The target is an antitoxin Xre/MbcA/ParS-like toxin-binding domain-containing protein from Xanthomonadaceae, or possibly one domain of it: MTPQALERRVLALAAGIVADPEKIDAWYRSDPIAVLGGRTAQTLVAAGAGHEVVGFLLDVLRLERTS

The starting design is a minibinder of 84 residues: MKEIIKKVKKKFGKFFEDKEIEDILKIAIKIAEESDIEELEKFLFKEFKKLRPFGDDKGWGFHAEIIEILSKSIAKFIKKALSQ

Predicted starting complex, target first:
Amino acid sequence: MTPQALERRVLALAAGIVADPEKIDAWYRSDPIAVLGGRTAQTLVAAGAGHEVVGFLLDVLRLERTS
Amino acid sequence: MKEIIKKVKKKFGKFFEDKEIEDILKIAIKIAEESDIEELEKFLFKEFKKLRPFGDDKGWGFHAEIIEILSKSIAKFIKKALSQ
């Protein structure tokens, strides 16, 4: 999967958690993900590790469905 | 209870580094035994927020939503485990 395709998938999954695109974009570019080595989602996608961000977001979405 | 902590770590440990959550859960269980679920959720939210400092101001809204989801899910899990 290309980095652009992974980016689109990450942003689409994030939209399932928060509706506000500005919050999603700020998180994507600026917010470190501690359990993924403290790197941002954008950095992970650019480094070829975007599937780890997808997995993290899927895990969060699964919690919402079982809450 | 050691059994409840083990179960919480098995289900939710992927969202935390291994050693950062155990002390929080010990206190959380005591709160769950003495207080309602809302008080437990507030405690968990506060402690989880400390573990994961927010990025810039624009990103913290998304981060806070994840922490809220975790706090509610873990609180519900602990209350259910104690009622069994």

The site is largely hydrophobic. From helix 4 of the binder, F62 lies among target A14, I17, V18, I24, W27 and L57, while I66, I69 and L70 cover a patch that includes target F56, V60 and L63. Binder helix 1 reaches the same patch through F12 and F15. Polar contacts include a salt bridge from binder K14 to target D59 and a hydrogen bond from binder H63 to target D31.

All structures and effects described here are computed predictions, not measurements. Each trial mutates the parent, the best design so far, and is compared with it.

## Trial 1: R52Q

R52Q seems to help predicted binding greatly. The arginine, in a binder loop, only grazes target P32, I33, A34 and F56, and the glutamine has no consistent partner. The gains lie elsewhere: binder H63 meets target I33, and binder E65 forms a salt bridge with target K23. Removing a long, charged side chain from beside nonpolar residues may let the interface settle. The mutation is carried forward.

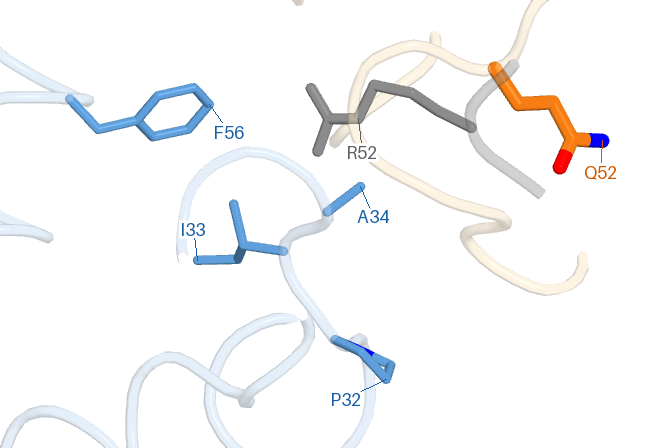
R52Q beside target P32, I33, A34 and F56, with the old side chain gray, the new one orange and target residues blue. Each close-up shows one of several predicted models, with close polar atoms joined by dashes; the discussion ignores those that don't recur across predictions.

## Trial 2: K14P

With K14P, predicted affinity falls sharply. The lysine in helix 1 lies against target D59 and pairs with its charge, whereas proline does neither. Binder F15 gains target V60, but binder F54 and S73 lose target V35 and L63, respectively. The missing salt bridge is a likely cause, perhaps compounded by proline distorting the helix.

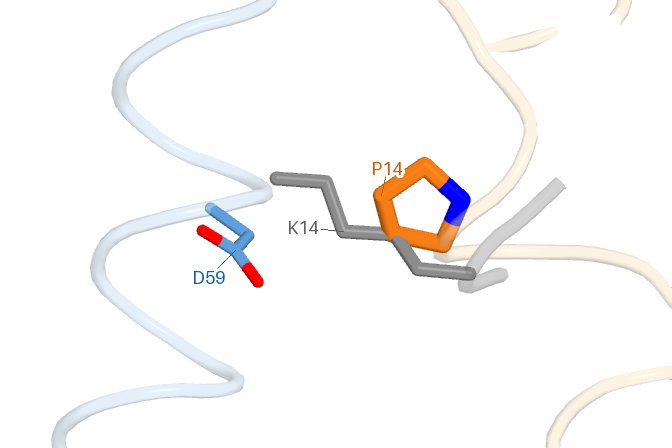
K14P beside target D59.

## Trial 3: W60M

Applied to the parent, W60M is predicted to be about neutral for binding. The loop tryptophan rests against target A26, while the methionine instead makes a backbone hydrogen bond to target K23. The large aromatic ring appears dispensable. The parent is kept.

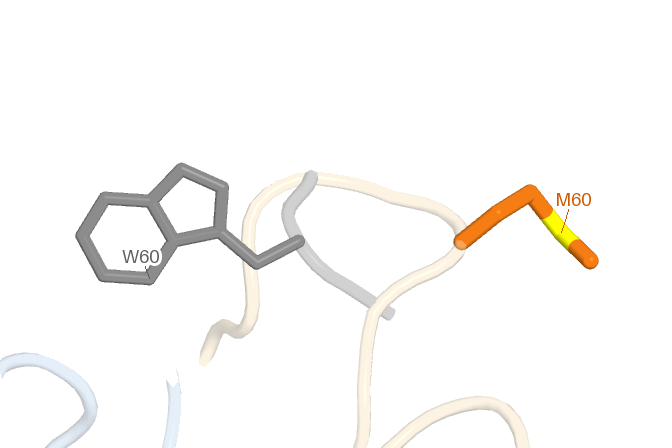
W60M, with the old binder laid onto the new pose.

## Trial 4: F15I+S73R

F15I+S73R leaves the modelled hold on the target much looser. In helix 1, isoleucine gives up the phenylalanine's contacts with target D59 and L63. In helix 4, arginine trades the serine's packing against target L63 for contact with target E64 and hydrogen bonds to the backbone of both. Binder F54, I69 and K76 lose their packing with target V35, L63 and S67, respectively. The new hydrogen bonds apparently cannot repay the lost packing, though neither mutation can be blamed alone.

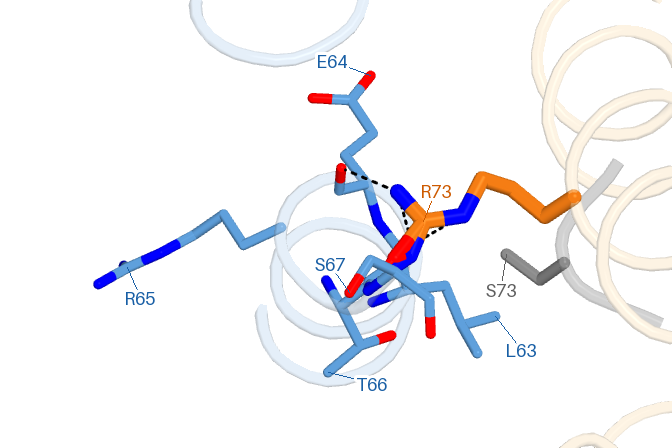
S73R beside target L63, E64, R65, T66 and S67.

## Trial 5: F12Q+F15H

F12Q+F15H is a predicted regression from the parent. Both helix 1 phenylalanines touch target L63, and F15 also meets target D59. The glutamine finds no lasting partner, the histidine merely brushes target V35, and binder F54 and S73 lose target V35 and L63. Polar side chains are probably poor cover for the target's leucine.

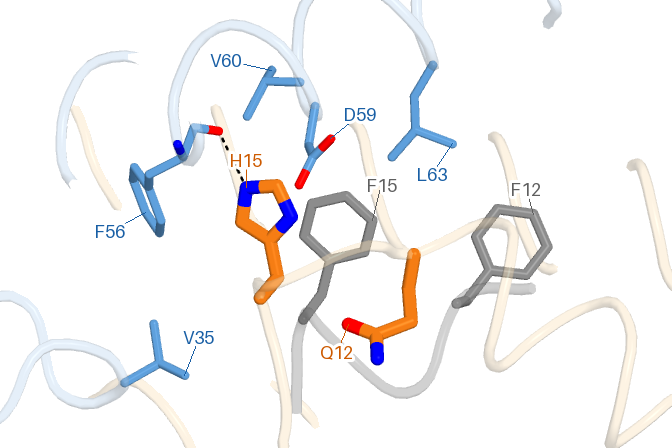
F12Q+F15H beside target V35, F56, D59, V60 and L63.

## Trial 6: D57Y+E65Q

D57Y+E65Q appears detrimental to computed binding. In the loop, tyrosine loses the aspartate's marginal contact with target D31. In helix 4, glutamine stays against target V18 but, being neutral, cannot keep the salt bridge to target K23. That loss may contribute, but the two mutations are not separated.

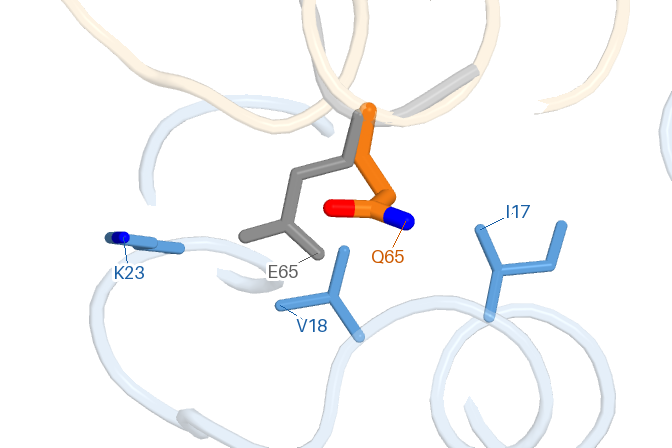
E65Q beside target I17, V18 and K23.

## Trial 7: K14T+D57E

K14T+D57E seems to hurt predicted binding badly. Threonine, short and uncharged, no longer engages target D59, while the loop glutamate skims target D31 much as aspartate does. Binder F54 and S73 again lose target V35 and L63. The resemblance to K14P suggests that the lysine itself matters, although a cost from D57E is not excluded.

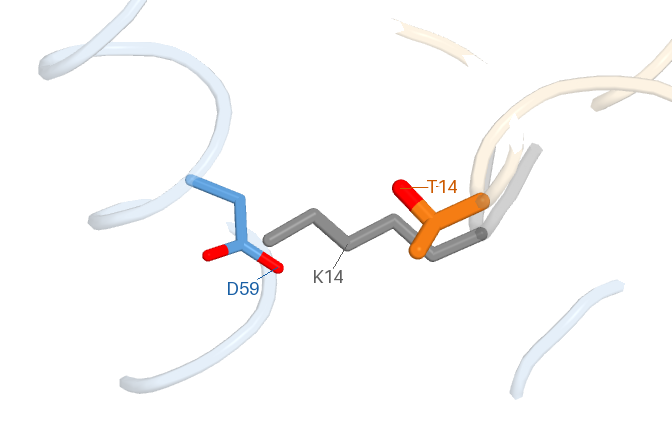
K14T beside target D59.

## Trial 8: G55P

When the binder takes G55P, its expected affinity falls. The loop glycine lightly touches target P32 and A34, and proline does not keep these contacts. Neighboring binder F54 loses both its backbone hydrogen bond with target A34 and its packing against target V35 and F56. Binder E65 also comes near the like charge of target E64. Glycine may permit a backbone shape that positions F54 and that proline's ring forbids.

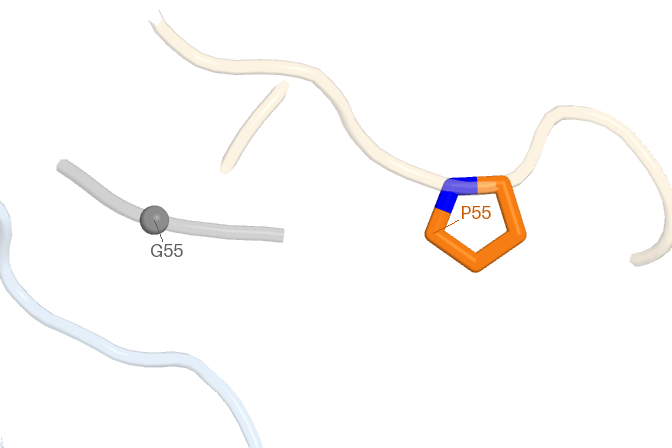
G55P, with the old binder laid onto the new pose.

## Trial 9: F54Y+F62Y

Applied to the parent, F54Y+F62Y strongly disfavors modelled binding. Binder residue 54 leaves target A34, V35 and F56 for a glancing approach to D31 and P32. Binder Y62 stays in its pocket, adding target I17, K23 and a hydrogen bond to the backbone of A14, but losing L57. Binder H63 parts from target W27 and I33, while binder F15 gains target V60. Either added hydroxyl could be upsetting a close nonpolar fit.

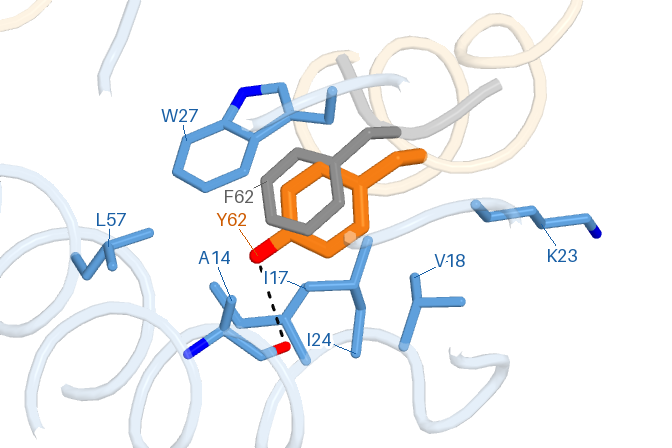
F62Y among target A14, I17, V18, K23, I24, W27 and L57.

## Trial 10: E17D

E17D loosens the binder's predicted hold. The loop glutamate lies against target V35, and aspartate loses that contact. Since the charge is unchanged, reach is the likely explanation: the methylene groups of a charged side chain can also serve as packing surface.

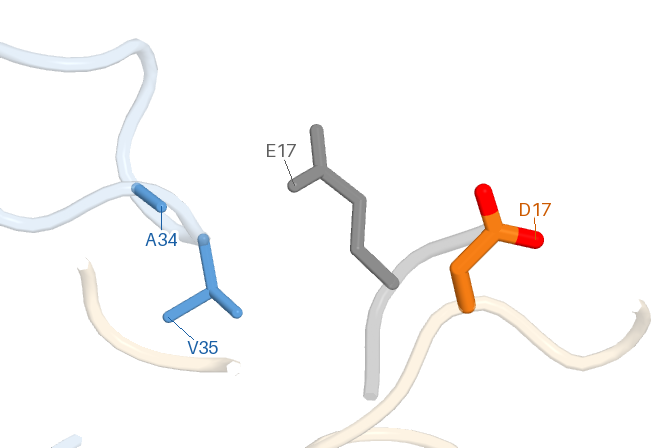
E17D beside target A34 and V35.

## Trial 11: F62A+L70K

F62A+L70K marks a large step back in predicted binding. In the parent's helix 4, F62 fills the pocket of target A14, V18, I24, W27 and L57, and L70 touches target L63. The mutant cannot be placed reliably on the target, so its contacts are unknown. Emptying the pocket and bringing a charge against a leucine are both plausible costs.

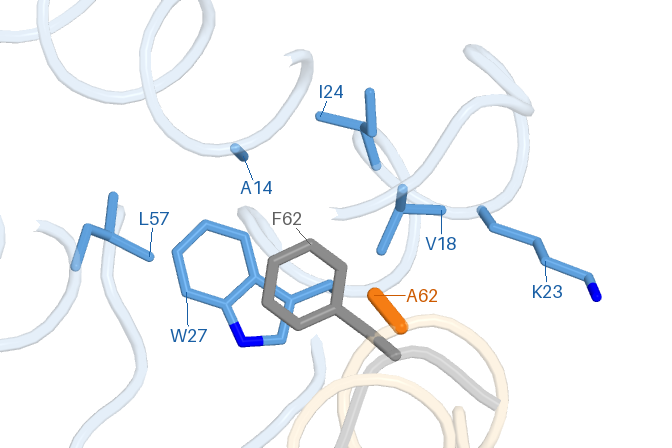
F62A with target A14, V18, K23, I24, W27 and L57.

## Trial 12: G55F+D57Y

G55F+D57Y appears highly detrimental to modelled binding. Neither new ring keeps the loop's light contacts with target D31, P32 and A34. Binder H63 gains target D31, but binder F54 loses target A34, V35 and F56, as it does with G55P. This fits a need for glycine at binder position 55, though D57Y may share the cost.

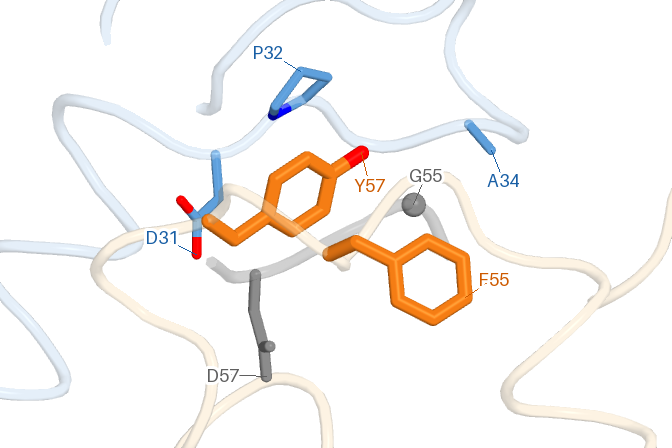
G55F+D57Y beside target D31, P32 and A34.

## Trial 13: G13K

G13K seems to help computed binding. Neither residue at this helix 1 position consistently touches the target, so contacts do not explain the gain. Lysine favors a helix more than glycine does and might steady the segment bearing binder F12, K14 and F15. G13K joins R52Q in the parent.

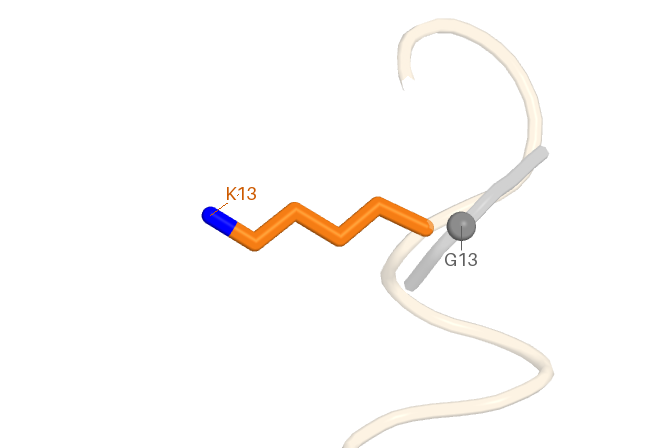
G13K, with no target residue near enough to be drawn.

## Trial 14: F15R+D57N

With F15R+D57N, predicted affinity drops steeply. The parent's F15 rests against target D59 and L63, and its D57 only grazes target D31. No dependable arrangement emerges for the mutant complex. Arginine could in principle pair with target D59, but it probably replaces the ring poorly against L63. The share of D57N is unknown.

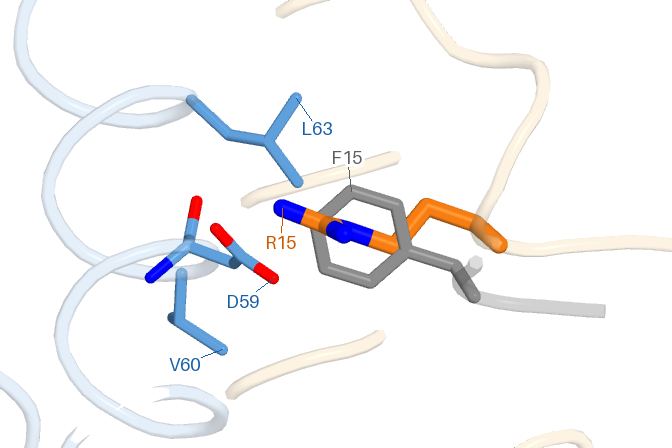
F15R with target D59, V60 and L63.

## Trial 15: F15L

Applied to the parent, F15L heavily disfavors predicted binding. Leucine keeps the contact with target L63 but loses that with target D59. This single mutation suggests that hydrophobicity alone is insufficient here, and that the length and flat face of phenylalanine matter.

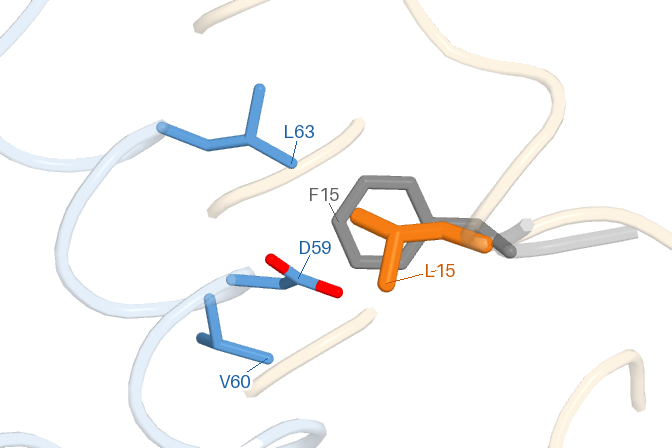
F15L beside target D59, V60 and L63.

## Trial 16: W60M+E65R

W60M+E65R leaves the computed hold on the target tighter. In this parent, W60 makes a backbone hydrogen bond to target K23, and methionine instead lies against target K23 and A26. Binder R65 keeps target V18 and exchanges the salt bridge with target K23 for one with target E64. It also leans on target I17 and hydrogen bonds to its backbone. The neutral result of W60M in an earlier parent points toward the arginine, though the two may cooperate. Both are carried forward.

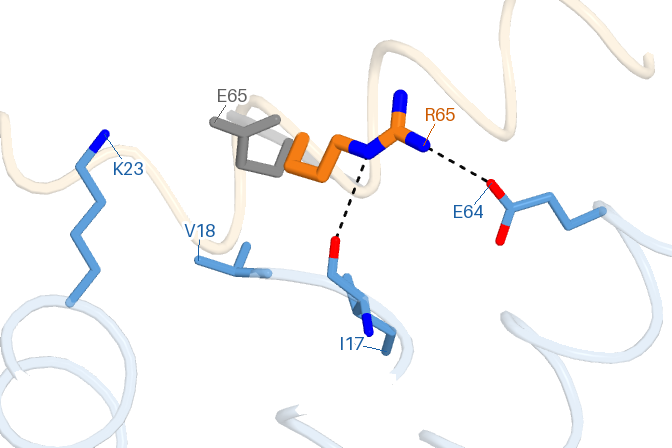
E65R beside target I17, V18, K23 and E64.

## Trial 17: E17D+G61P

E17D+G61P is a large predicted regression. Aspartate again loses target V35, while the loop proline meets target K23 where glycine has no regular partner. Binder K58 loses its hydrogen bond to the backbone of target S30 and its salt bridge with target D31, and binder R65 loses its hydrogen bond to target I17. E17D is unfavorable alone, and proline may add to the cost by reshaping the loop.

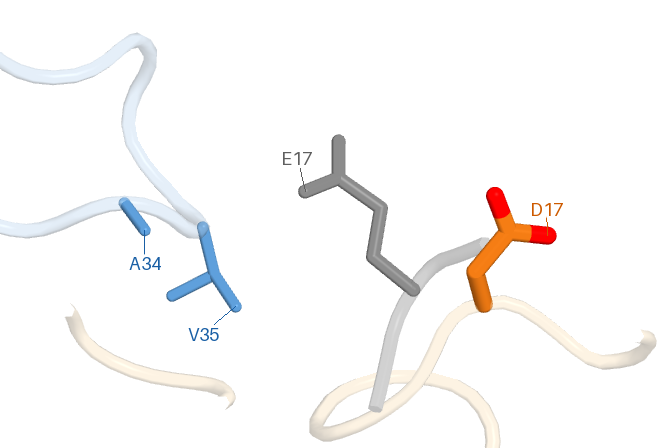
E17D beside target A34 and V35.

## Trial 18: K14P

K14P, made in the current parent, appears severely detrimental to predicted binding. The salt bridge and packing with target D59 give way to faint contact with target V35 and D59. Binder K58 loses its bonds to target S30 and D31, and binder I69 leaves target V60. The adjacent lysine introduced by G13K apparently cannot stand in for K14.

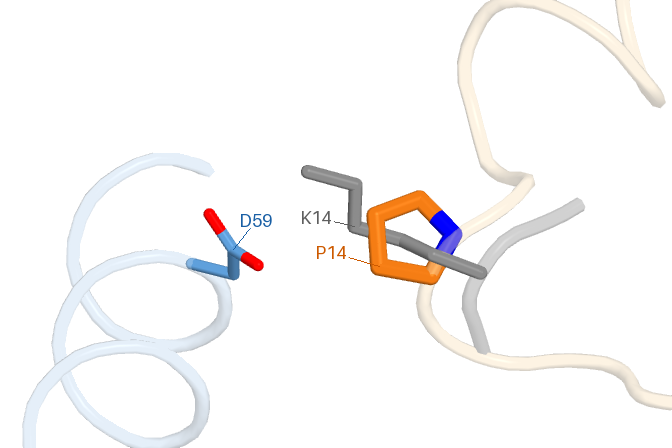
K14P beside target D59.

## The resulting design

The best design carries G13K+R52Q+W60M+E65R. Its interface is modelled with confidence, and it is predicted to bind far better than the starting design.

Its sequence is: MKEIIKKVKKKFKKFFEDKEIEDILKIAIKIAEESDIEELEKFLFKEFKKLQPFGDDKGMGFHARIIEILSKSIAKFIKKALSQ

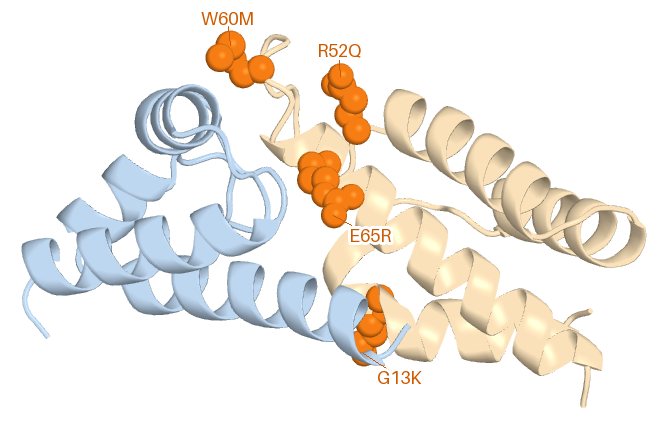
The whole final complex, with the target pale blue, the binder pale orange and the side chains that differ from the start as orange spheres.

The predictions favor a binder that covers the target's nonpolar surface with closely fitting side chains. Binder F62 occupies the pocket around target V18, W27 and L57. Binder F12, F15, I66, I69 and L70 cover target F56, V60 and L63, and at position 15 even leucine falls short. Binder F54 lies against target V35 and F56 while its backbone pairs with that of target A34.

Around this core, the favored residues are mostly long and charged: binder K14 opposite target D59, binder E17 reaching target V35, and binder R65, introduced together with M60, spanning target I17 and E64. Binder K58 and H63 add polar bonds to target D31 and W27, though neither is varied. Away from direct contact, the predictions prefer glutamine to arginine at binder position 52 and lysine to glycine at 13.

The predictions disfavor designs that remove binder K14, shorten E17, replace the loop glycines G55 or G61, or make the interface phenylalanines smaller or more polar, with the caution that several of these changes are seen only in pairs.